# Fitting an antibody to a Pseudomonas immunity protein

How can an antibody grip a surface where oily side chains lie among charges of both signs? Covering the oily patches displaces water, but any charge buried along the way needs a partner. That is the problem posed by a largely helical site on an Immunity protein 40 domain-containing protein from Pseudomonas.

Target sequence: MVIFWSEEIDAILDAGDSLESSGVRNWALTPVQAIDAIVRLSDAGVAILGGDVYVLGLGHVEQDYNSWFCNKDNFESEADFVVRSALEAREYVECYGVSNDGVFFALVPRA

Starting antibody Fv: VH: EVQLQQFGAELVKPGASVKISCKASGYTFTNYFMDWVKQSHGKSLEWIGDIFPEAGFAVYNQKFKGKATLTVDKSSSTAYMELRSLTSEDTAIYYCARKQNMALDHWGQGTSVTVSS VL: DIVMTQSPSSLSVSAGEKVTMSCKSSQSLLHEPINKDLLAWYQQKPGQPPKLLISGASIRASGVPDRFTGSGSGTDFTLTISSVQAEDLAVYYCQNPRVGLATFGAGTKLELK

All structures and outcomes here are model predictions, untested by experiment. Numbering is sequential along each chain. Antibody residues are marked heavy or light, and unmarked residues belong to the target. Each round edits the reference, meaning the best design so far.

## The helical face and its rim

Round 1. Light R98, in CDR-L3, forms a salt bridge with the target's E91. Is light R98N an improvement over the starting design?

Prediction: No, it's a large step backward. The model cannot place this variant with confidence, so its contacts are unknown. Losing the positive partner for E91 is a plausible cause.

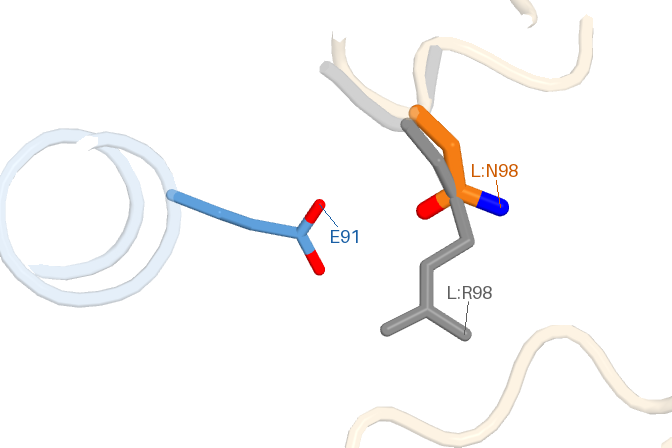
Light R98N near target E91, with the old side chain gray, the new one orange and target residues blue. Each close-up shows one of several predicted models, with close polar atoms joined by dashes; only those that persist from model to model count as bonds in the text.

Round 2. Heavy F52, in CDR-H2, rests against V32, I35 and V98. What does heavy F52L do to binding?

Prediction: It weakens binding. Leucine keeps I35 and V98 but misses V32, and light V99 loses L87. A broad ring probably fills this hydrophobic patch better.

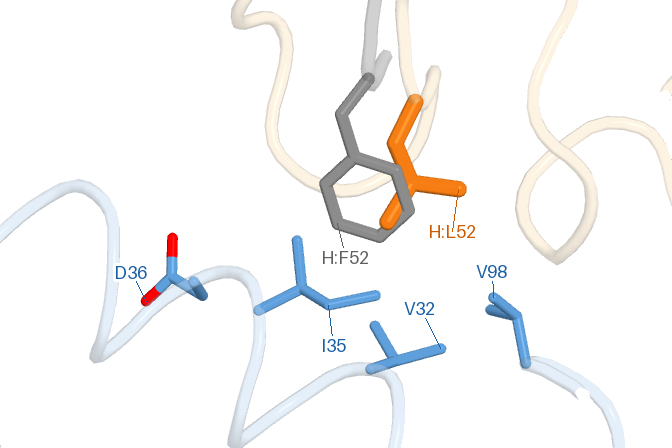
Heavy F52L with target V32, I35, D36 and V98.

Round 3. Heavy Y32, in CDR-H1, lies against S99 in a target loop. Might heavy Y32M bind more poorly?

Prediction: No; binding should be similar, and tyrosine stays. Methionine only grazes S99, suggesting that this contact contributes little.

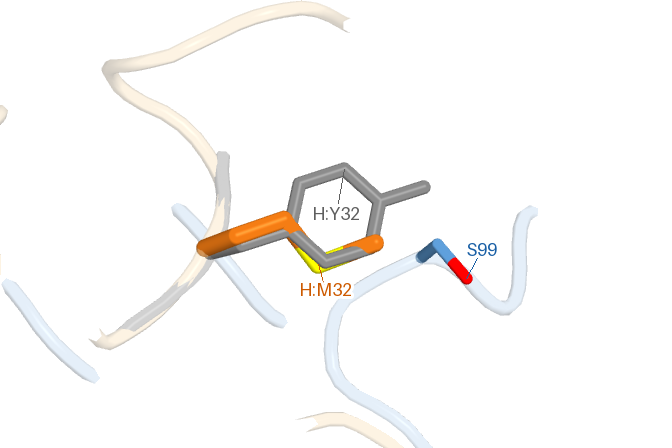
Heavy Y32M beside target S99.

Round 4. Heavy E54, in CDR-H2, touches V32. Would heavy E54L be considered an affinity-maturing change?

Prediction: Yes, it matures affinity, and the variant becomes the reference. Leucine settles against D36 instead, while heavy F52 loses V32 and V98 and heavy F33 loses V98. Removing a negative charge near the acidic D36 may outweigh those losses.

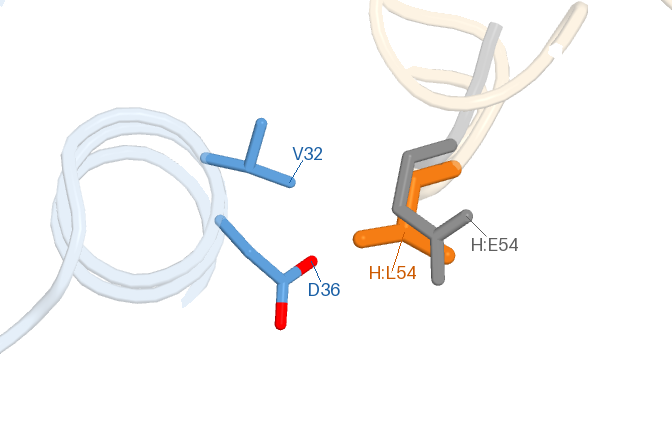
Heavy E54L with target V32 and D36.

Round 5. Heavy F33, in CDR-H1, spans I35, R90 and E94. Does heavy F33L improve on the reference?

Prediction: No, it's a step backward. Leucine keeps R90 and E94 but loses I35, although light H31 gains a hydrogen bond to E91. The ring's reach across to I35 seems to matter.

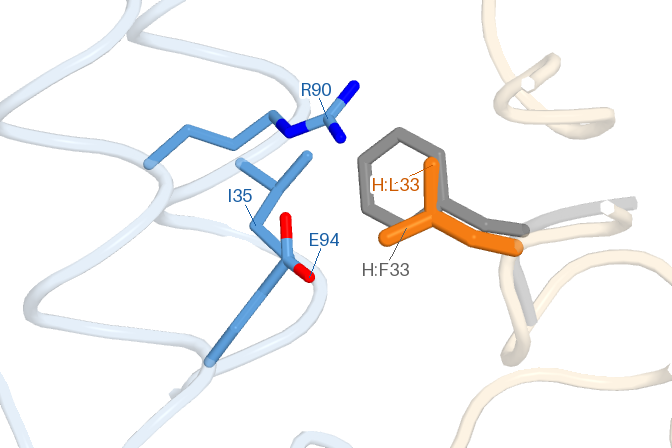
Heavy F33L with target I35, R90 and E94.

Round 6. Light L38, in CDR-L1, nestles against E91 and C95. How does light L38F affect binding?

Prediction: It weakens binding. Phenylalanine retains only C95, and light V99 loses L87. The ring may be too bulky to sit comfortably against this helix.

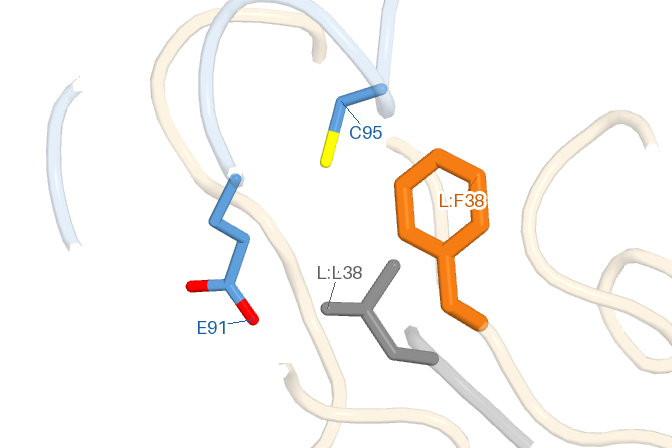
Light L38F with target E91 and C95.

Round 7. In the current reference, heavy F52 contacts I35. Might heavy F52I bind more poorly?

Prediction: Yes, much poorer binding is expected. Isoleucine still meets I35 and heavy F33 regains V98, but light L38 loses E91 and light V99 loses L87. As with leucine, replacing the ring seems to disturb the fit across the interface, though the contacts do not fully explain so large a drop.

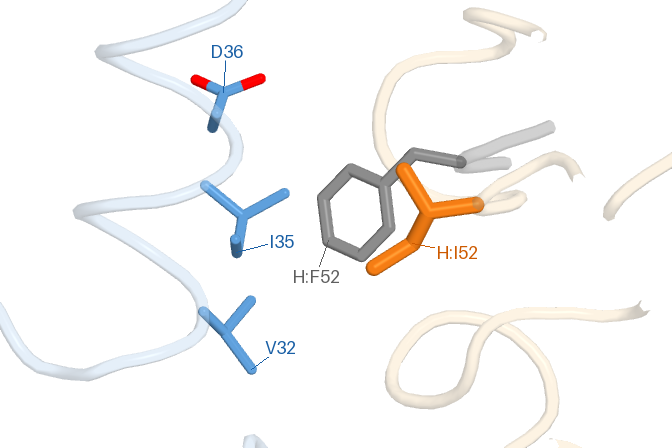
Heavy F52I with target V32, I35 and D36.

## Around the target's R90 and G97–S99 loop

Round 8. Heavy D50, in CDR-H2, makes a salt bridge with R90. Would heavy D50E mature affinity?

Prediction: No, it erodes affinity sharply. The bridge survives, but heavy A55 loses V39 and heavy V59 loses L87. Glutamate's extra carbon may push the neighboring surfaces apart, so matching the charge appears insufficient.

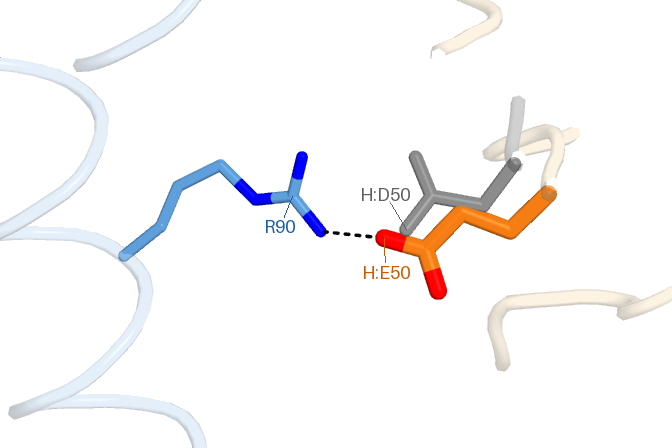
Heavy D50E beside target R90.

Round 9. Heavy Q100, in CDR-H3, hydrogen-bonds to S99. Is heavy Q100E an improvement over the reference?

Prediction: Yes, an improvement, and it is carried forward. Glutamate keeps that bond, touches G97 and adds hydrogen bonds to the backbone of V98 and S99. Both carboxylate oxygens can accept hydrogen bonds, which likely suits the loop's backbone NH groups.

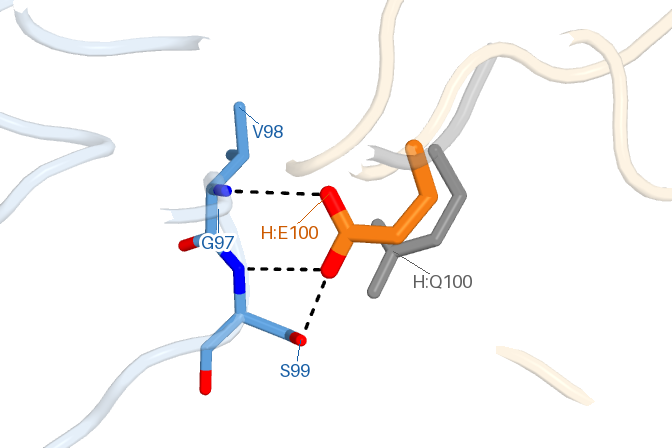
Heavy Q100E with target G97, V98 and S99.

Round 10. Heavy F57, in CDR-H2, covers V39, while light H31, in CDR-L1, lies against E91, Y92 and C95. What does heavy F57H/light H31N do to binding?

Prediction: It strengthens binding, and both edits enter the reference. Histidine still covers V39, asparagine trades the old packing for a hydrogen bond to E91, and light P33 gains W68. An amide is a reasonable partner for a carboxylate, but neither edit is tested alone, so the credit cannot be divided.

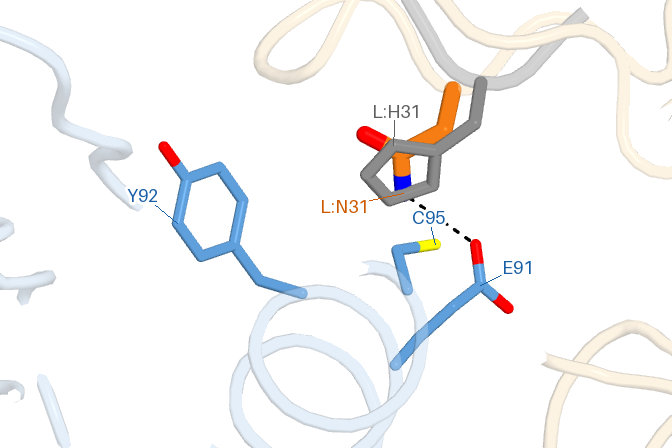
Light H31N with target E91, Y92 and C95.

Round 11. Heavy K99, in CDR-H3, sits near the similarly charged R90. Might heavy K99D bind more poorly?

Prediction: Yes, poorer binding is expected. Aspartate now lies near the negative E94, apparently swapping one repulsion for another. Heavy E100 also loses G97 and its bond to the V98 backbone, and heavy Y32 loses S99.

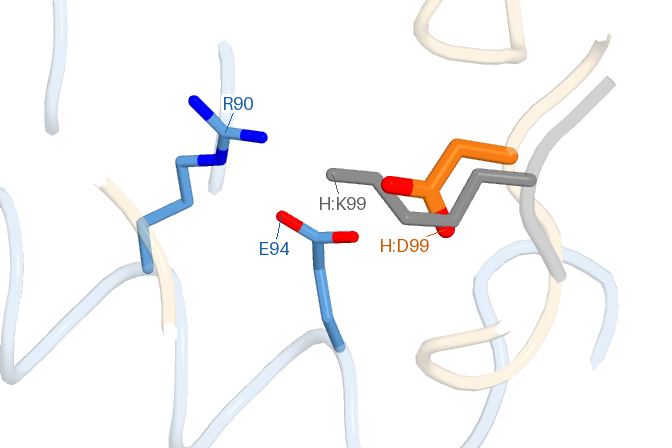
Heavy K99D with target R90 and E94.

Round 12. Heavy Y32 now touches V98 as well as S99. Would heavy Y32H count as affinity-maturing?

Prediction: No, affinity stays flat, and the reference stands. Histidine hydrogen-bonds to S99 in place of the packing, while heavy E100 loses G97. Together with the methionine result, this suggests a tolerant position.

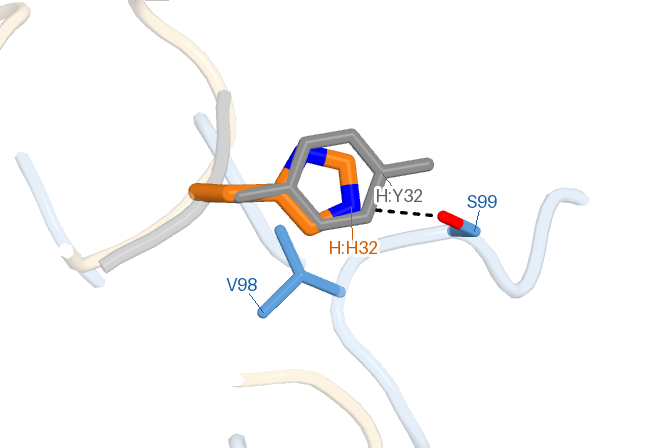
Heavy Y32H with target V98 and S99.

## The target's E91 and the flanking surfaces

Round 13. Heavy L54 leans on D36, and light R98 both touches E91 and pairs with its charge. Does heavy L54I/light R98F improve on the reference?

Prediction: No, it's a large step backward. Isoleucine only brushes V32 and D36, and phenylalanine contacts E91 without a salt bridge. Heavy F52 shifts from D36 to V32, and heavy Y32 loses V98. The missing bridge echoes round 1, but either edit could contribute.

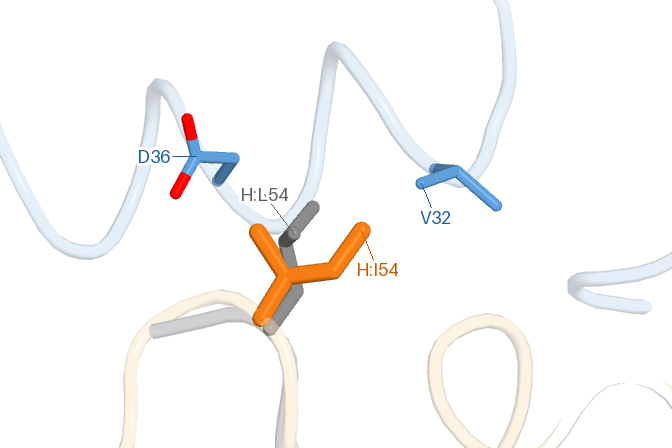
Heavy L54I with target V32 and D36.

Round 14. Light P33, in CDR-L1, rests on W68 and Y92, while light R98 bridges to E91. What does light P33L/R98D do to binding?

Prediction: It weakens binding. Leucine keeps both aromatic neighbors, but aspartate puts a negative charge beside E91. Repulsion is the likelier culprit, although the effect of losing proline's rigidity cannot be separated from it.

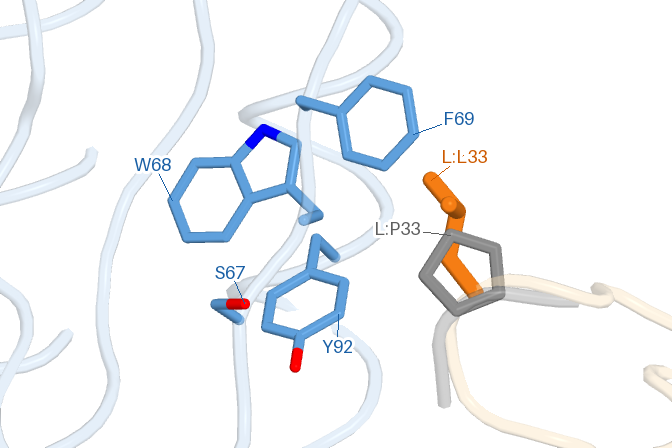
Light P33L with target S67, W68, F69 and Y92.

Round 15. Heavy E100 touches G97 and hydrogen-bonds to V98 and S99. Might heavy E100Y bind more poorly?

Prediction: Yes, poorer binding is expected. Tyrosine makes only glancing contact with S99, while heavy Y32 loses V98 and heavy F52 loses D36. A bulky phenol apparently cannot reproduce the carboxylate's hold on the loop.

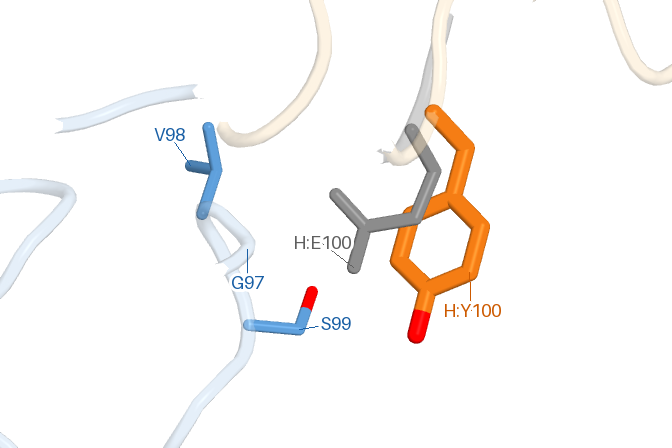
Heavy E100Y with target G97, V98 and S99.

Round 16. Light L38 still meets E91 and C95, now with asparagine at light 31. Would light L38F mature affinity in this setting?

Prediction: No, it erodes affinity. The ring again keeps only C95, and light N31 loses its bond to E91. Heavy Y32 and heavy F52 also lose V98 and D36, respectively. The repeated result supports the idea that space here is limited.

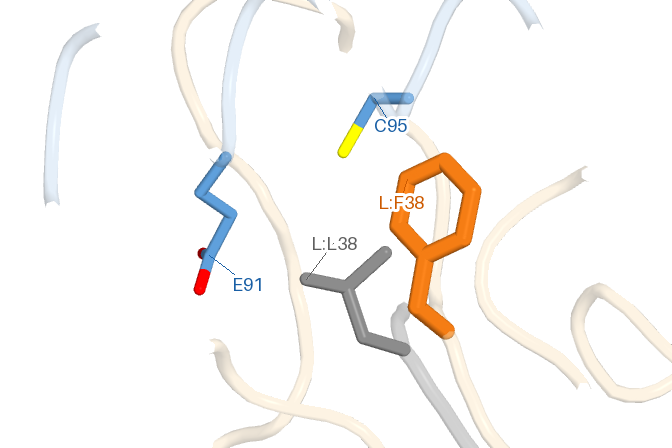
Light L38F with target E91 and C95.

Round 17. Light L38 contacts E91 and C95. Light V99, in CDR-L3, touches L87, R90 and E91 and hydrogen-bonds to E91 through its own backbone. Is light L38I/V99A an improvement?

Prediction: No, it's on par, and neither edit is kept. Isoleucine skims E91 and C95, while alanine gives up L87 and R90 but retains E91 and the backbone bond. That surviving bond, and a new contact between light N31 and C95, may cushion the losses.

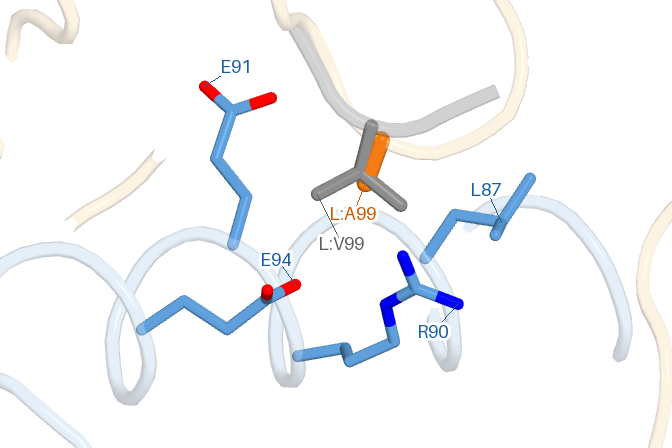
Light V99A with target L87, R90, E91 and E94.

## The whole interface

The best design is the reference from round 10, carrying heavy E54L/F57H/Q100E and light H31N. Its interface is modelled with confidence, and it is predicted to bind far better than the start.

Final sequence: VH: EVQLQQFGAELVKPGASVKISCKASGYTFTNYFMDWVKQSHGKSLEWIGDIFPLAGHAVYNQKFKGKATLTVDKSSSTAYMELRSLTSEDTAIYYCARKENMALDHWGQGTSVTVSS VL: DIVMTQSPSSLSVSAGEKVTMSCKSSQSLLNEPINKDLLAWYQQKPGQPPKLLISGASIRASGVPDRFTGSGSGTDFTLTISSVQAEDLAVYYCQNPRVGLATFGAGTKLELK

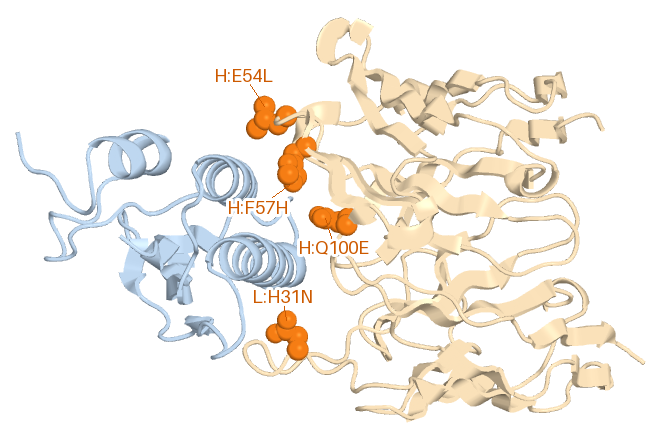
The final complex, with the target pale blue, the antibody pale orange and side chains that differ from the start shown as orange spheres.

So what does this target want? The predictions favor well-placed partners for its charges: arginine at light 98 for E91, and the short aspartate at heavy 50 for R90. They favor phenylalanine at heavy 33 and heavy 52 around I35, leucine over glutamate at heavy 54 beside D36, and glutamate at heavy 100 for the G97–S99 loop. Histidine at heavy 57 and asparagine at light 31 are supported as a pair.

Heavy 32 looks flexible in its requirements, and light L38I/V99A is tolerated. The predictions argue against replacing light R98, lengthening heavy D50, trading either central phenylalanine for an aliphatic side chain, putting aspartate at heavy 99 near E94, or fitting an aromatic ring into light 38 or heavy 100.